The starting design is a 63-residue minibinder that lays two strands against an endonuclease/exonuclease/phosphatase domain-containing protein from Helobdella robusta.

Target: GQKTAKNGVGIFVREPLAQEVLDIKRINSRLMWIKLRIEKQTMIIFSAYAPQTGKSEEMKNDFWTAFSDTISTIPKSETILIGGDLNGHVG

Starting binder: MSRRDRTYELEFAGGTIIIRLRDDRIEVEARAEPGIQFQLLGRNLSRSRSPSSSSFSFRLRRR

The two are predicted to dock like this:
Amino acid sequence: GQKTAKNGVGIFVREPLAQEVLDIKRINSRLMWIKLRIEKQTMIIFSAYAPQTGKSEEMKNDFWTAFSDTISTIPKSETILIGGDLNGHVG
Amino acid sequence: MSRRDRTYELEFAGGTIIIRLRDDRIEVEARAEPGIQFQLLGRNLSRSRSPSSSSFSFRLRRR
Repeated sequence: GQKTAKNGVGIFVREPLAQEVLDIKRINSRLMWIKLRIEKQTMIIFSAYAPQTGKSEEMKNDFWTAFSDTISTIPKSETILIGGDLNGHVG
Repeated sequence: MSRRDRTYELEFAGGTIIIRLRDDRIEVEARAEPGIQFQLLGRNLSRSRSPSSSSFSFRLRRR
């Protein structure tokens, strides 16, 4: 069956956590992240929606390249949590 | 000495993440619909791993 809960990316932050959001970046319609200050630490949370296997190789490659490039810019001391539909294929 | 417990909650497309601040650690729990994956990277190591169909959790040192 098809998954119906993956029409894009999004992050909704409840109070009081909204006050700890340091940055938000929407890279494209399939990839975004937020940066959170959790006391003395920084946590990056990605919301991602990988192209399904039926999409062009160019589109799939562009997505993973943007993802990889973005991660490479984040200090290794920071925690990255990635959530989303990362396989992109349905039966 | 004012290390208080706190709980943060956020939603993303397809799931919920709860961040709990404890005395000496930060506990992170993620719950998701089937087919949604979570991966953890950081702390000088990439520890990417297989997705959970319902939950995924880990701990960090609270600084």

The binder's first strand pairs with the backbone of target F12, and its fourth with target I80 and I82. Hydrophobic side chains cover target I38, I45 and L81, and salt bridges reach target R14 and E39. All structures and binding outcomes here come from computation, and none from experiment. Each variant is made from the best design so far, the incumbent, and compared with it.

Problem: Binder L41, in the fourth strand, rests against target I71, I80 and I82. What does L41I do?

Solution: Predicted binding is about unchanged, so the incumbent stays. The pose shifts, and the isoleucine pairs with the backbone of target I82 and touches L86, apparently an even trade.

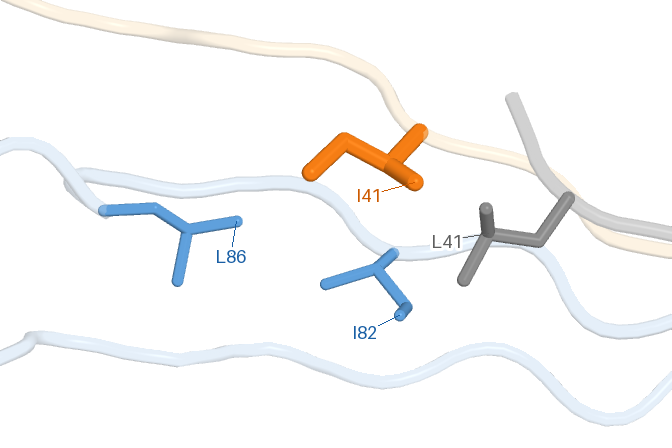
L41I beside target I82 and L86, with the old binder overlaid on the new pose, the old side chain gray, the new orange and target residues blue. The close-ups each come from a single predicted structure, whose polar contacts are dashed; the text goes by what most predictions agree on, which may be fewer bonds.

Problem: Binder V28, in the third strand, only grazes target M43 and L81. How does V28W fare?

Solution: It is less likely to bind, by the model. The tryptophan reaches target L81, but the binder moves and loses a backbone bond to target G10. The ring may be too bulky here.

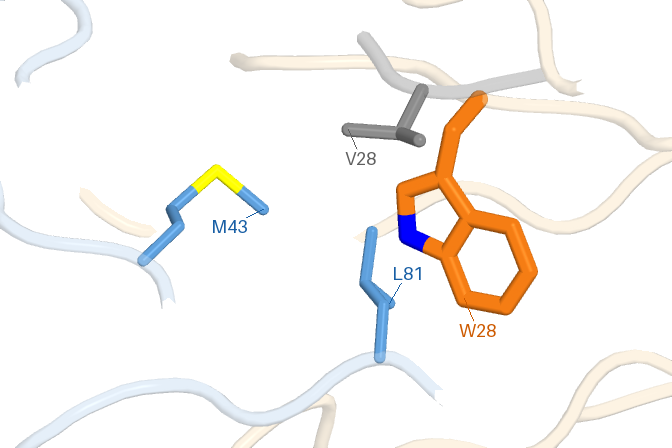
V28W with target M43 and L81.

Problem: Binder I36 sits in a loop against target G84 and D85. What follows from I36M?

Solution: A predicted gain makes this the incumbent. The methionine finds no lasting partner, but the pose shifts, bringing binder L10 onto target I11 and L36, and binder F12 onto target S47. The benefit may come from this reseating.

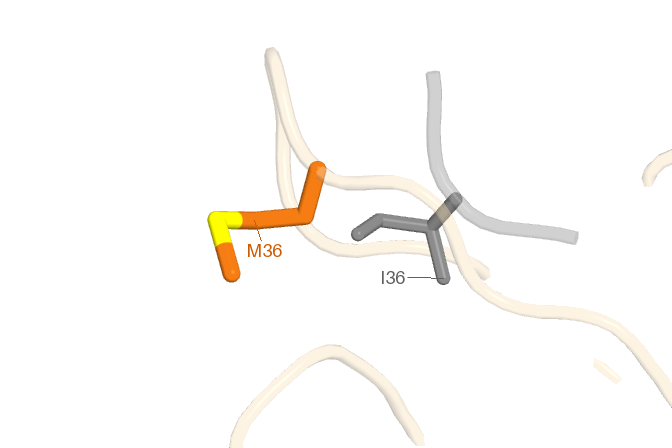
I36M, with the old binder overlaid on the new pose and no target residue near enough to draw.

Problem: Binder I19, in the second strand, leans on target I38. What happens with I19L?

Solution: The variant is more likely to bind, by the model, and is carried forward. The leucine only brushes target I38 and L81, while binder I26 now meets target I38. Moving the side chain's branch point perhaps lets its neighbours settle.

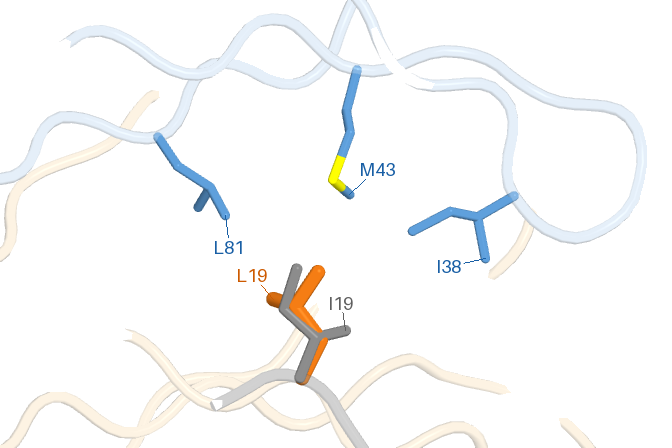
I19L among target I38, M43 and L81.

Problem: Binder L19 lightly touches target I38 and L81, and binder Q39, in the fourth strand, hydrogen-bonds to the backbone of target G84 and L86. What comes of L19K/Q39W?

Solution: The predicted loss is large, and the model cannot place the binder reliably. Burying lysine's charge among hydrophobic residues is a plausible cause, though the tryptophan could also be responsible.

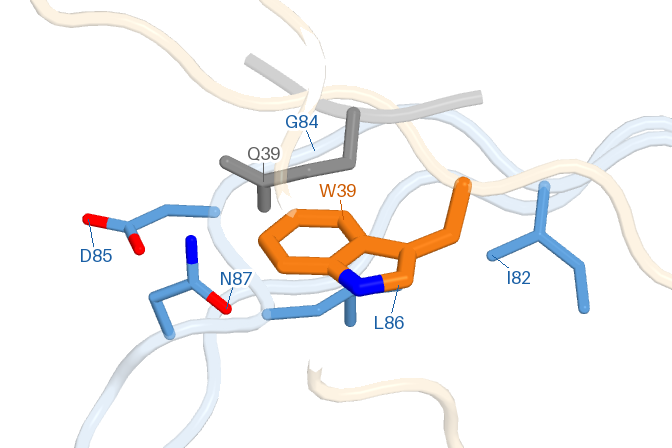
Q39W, overlaid on the earlier pose, near target I82, G84, D85, L86 and N87.

Problem: Binder L41 now touches target I82 and L86 and pairs with the backbone of the former. What does L41I do in this setting?

Solution: The prediction holds roughly level, and leucine stays. Isoleucine keeps those contacts and adds target V90, suggesting that either aliphatic shape serves.

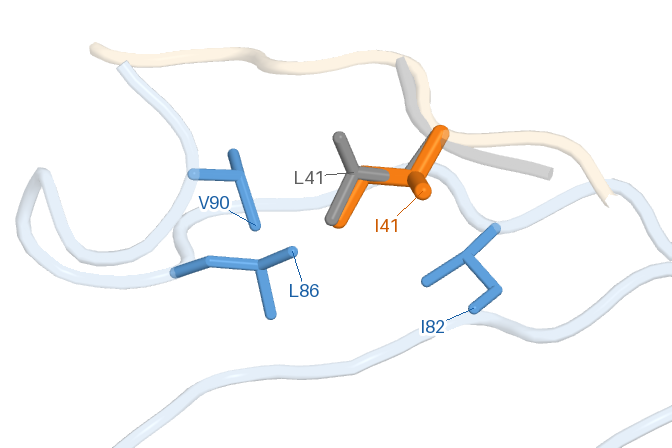
L41I with target I82, L86 and V90.

Problem: Binder G14 lies in a loop with no regular target partner. What is the effect of G14A?

Solution: The model sees little difference, so glycine remains. Alanine also stays clear of the target, which probably explains why.

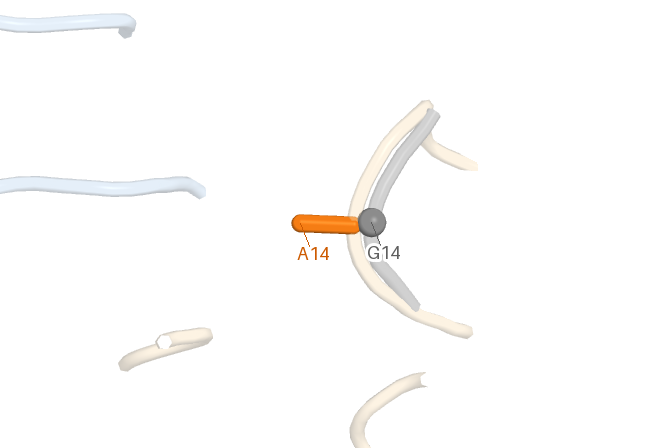
G14A, with no target residue close enough to show.

Problem: Binder R43, in the fourth strand, lies against target K76 and I80 and hydrogen-bonds to the backbone of target I74, P75 and I80. How does R43P compare?

Solution: It is far less likely to bind, by the model. The proline touches only target S77, and in the shifted pose binder Q39 loses its bonds to target G84 and L86. Proline has neither a backbone NH nor side-chain donors, so it probably disrupts this bonded edge.

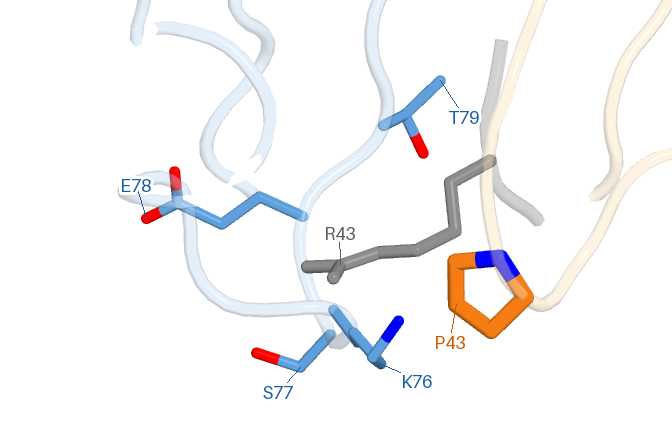
R43P by target K76 through T79, with the old binder overlaid on the new pose.

Problem: Binder N44, in the following loop, hydrogen-bonds to the backbone of target K76, S77 and E78. Where does N44R lead?

Solution: It leads to a large predicted loss. The arginine holds no stable contact, and binder L45 leaves target L81. Asparagine's short amide seems to fit this target loop in a way the longer side chain cannot.

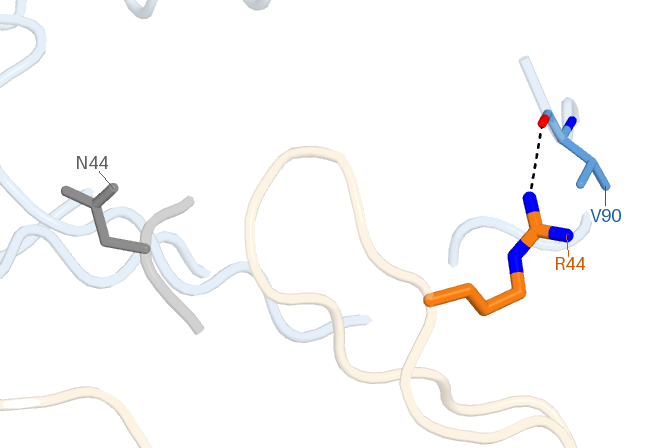
N44R and target V90, with the old binder overlaid on the new pose.

Problem: Binder I26, in the third strand, touches target I38, while binder Q39 bonds to target G84 and L86. What about I26Y/Q39Y?

Solution: Binding is less likely, by the model. Binder Y26 bonds to the backbone of target I38 and adds target Q41 and M43. Binder Y39 rests on target L86 and N87 but lacks glutamine's hydrogen bond to L86. That bond may outweigh the added packing, although neither mutation is tested alone.

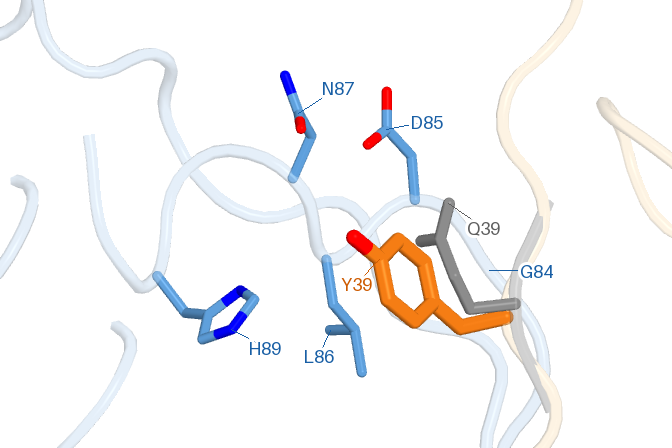
Q39Y with target G84 through N87 and H89.

Problem: Binder F38, in a loop, covers target G83 and G84, next to binder Q39 and its bonds to target G84 and L86. What does F38Y/Q39E bring?

Solution: The pair brings a large predicted loss. Tyrosine keeps the ring's contacts, whereas glutamate touches target L86 but loses both hydrogen bonds. This points toward the glutamate, whose charged side chain cannot donate a hydrogen bond, without clearing the tyrosine.

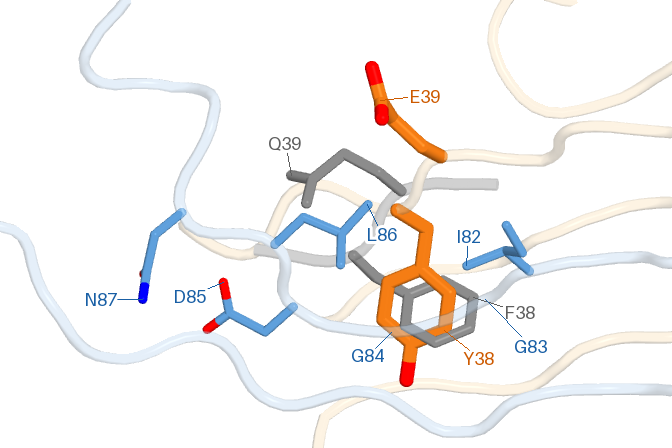
F38Y/Q39E along target I82 through N87.

Problem: Binder F56, in a loop, has no persistent target contact, and binder L60, in the fifth strand, skims target Q41. How does F56S/L60V turn out?

Solution: It gives a predicted gain and becomes the incumbent. The serine stays off the target, while the valine settles on target M43 and T79. Binder R62 regains a salt bridge to target E39, and binder R63 a backbone bond to target Q41. The binder's tail seems to sit more closely, through either mutation or both.

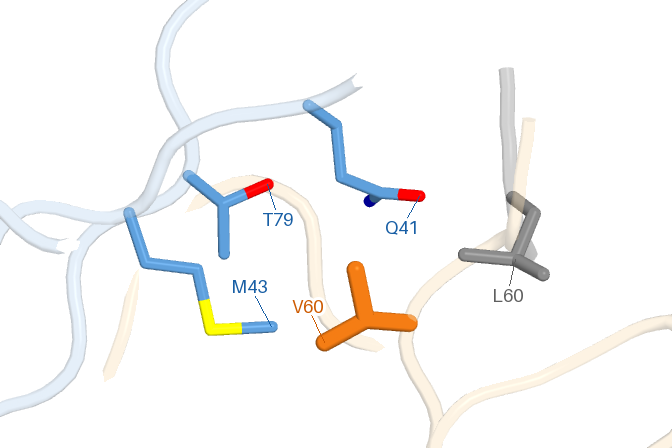
L60V with target Q41, M43 and T79, the old binder overlaid on the new pose.

Problem: Binder F12, in the first strand, contacts target I11, S47 and G83, and binder R43 still bonds to target I74, P75 and I80. What results from F12L/R43P?

Solution: The result is a predicted loss. In a shifted pose, leucine meets target I11, I45 and G83, and proline again touches only target S77. Given its earlier effect alone, the proline is the likelier cause, and the leucine's part remains unknown.

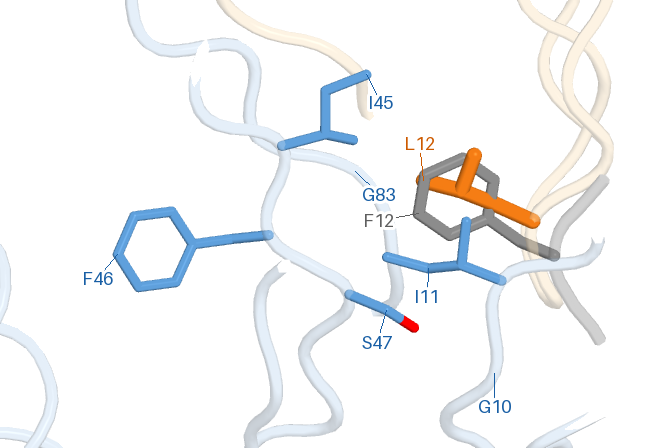
F12L among target G10, I11, I45, F46, S47 and G83.

Problem: Binder E11, in the first strand, pairs with target F12 and forms a salt bridge with target R14. What does the charge reversal E11R do?

Solution: The variant is about as likely to bind, by the model, and is not kept. The salt bridge disappears, but backbone pairing and packing with target F12 survive and presumably matter more.

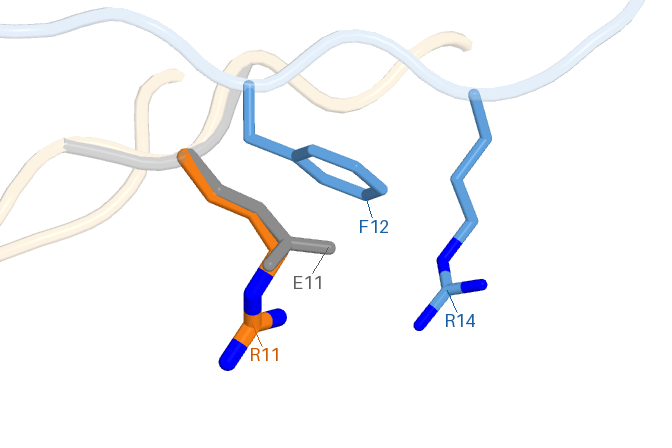
E11R beside target F12 and R14.

Problem: Binder Y8, in the first strand, lies on target L17 and I38, and binder L41 on target I82 and L86. How does Y8E/L41F fare?

Solution: The model makes it less likely to bind. Phenylalanine preserves leucine's contacts, but glutamate loses target I38, and tail contacts with target E39 and Q41 vanish. A charge may suit this hydrophobic patch poorly, though the two effects cannot be separated.

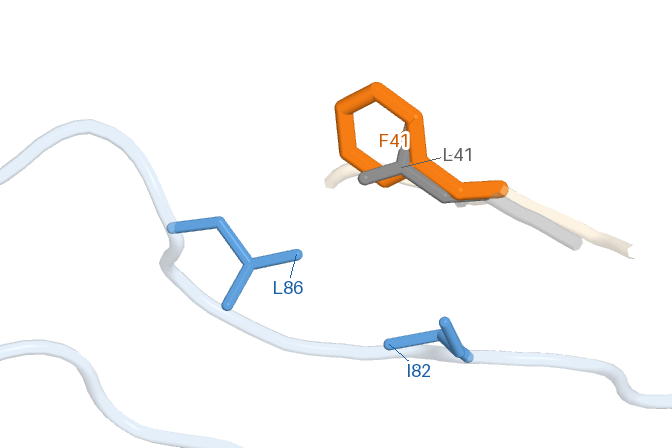
L41F against target I82 and L86.

Problem: Binder R62, in the tail, forms a salt bridge with target E39. What happens with R62Q?

Solution: Binding becomes far less likely, by the model. Glutamine finds no steady partner, and binder I26 and V60 both leave target M43. The charge pair may therefore secure the nearby packing.

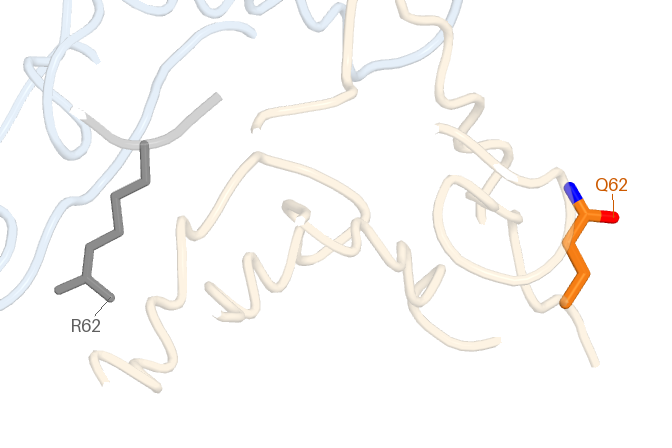
R62Q, with the old binder overlaid on the new pose and no target residue within drawing range.

The best design carries I19L/I36M/F56S/L60V, a large predicted gain over the start, and its interface is modelled with confidence.

Final binder: MSRRDRTYELEFAGGTIILRLRDDRIEVEARAEPGMQFQLLGRNLSRSRSPSSSSSSFRVRRR

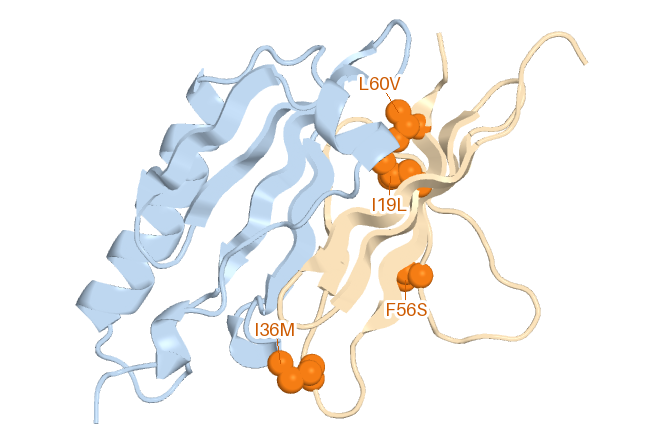
The final complex, with the target pale blue, the binder pale orange and side chains that differ from the start as orange spheres.

The predictions favor a binder that satisfies this target's exposed backbone. Binder E11 pairs with target F12, and binder Q39, L41 and R43 with target G84, I82 and I80. Hydrogen-bonding side chains reinforce that edge: arginine at binder position 43, the short asparagine at 44 and probably glutamine at 39, which is only changed alongside other mutations.

Hydrophobic packing fills out the interface. Binder Y8, F12 and F38 supply rings, while modest aliphatic side chains at binder positions 10, 19, 26, 28 and 60 face the surface around target I38, M43, I45 and L81. Binder position 41 accepts leucine or isoleucine. A positive charge at binder position 62, opposite target E39, is strongly favored, whereas the charge at 11 matters little.

The predictions argue against proline at binder position 43, a long replacement for N44, a bulky ring at 28 and neutralizing R62. Less certainly, they disfavor charges at binder positions 8 and 19, where the target is hydrophobic.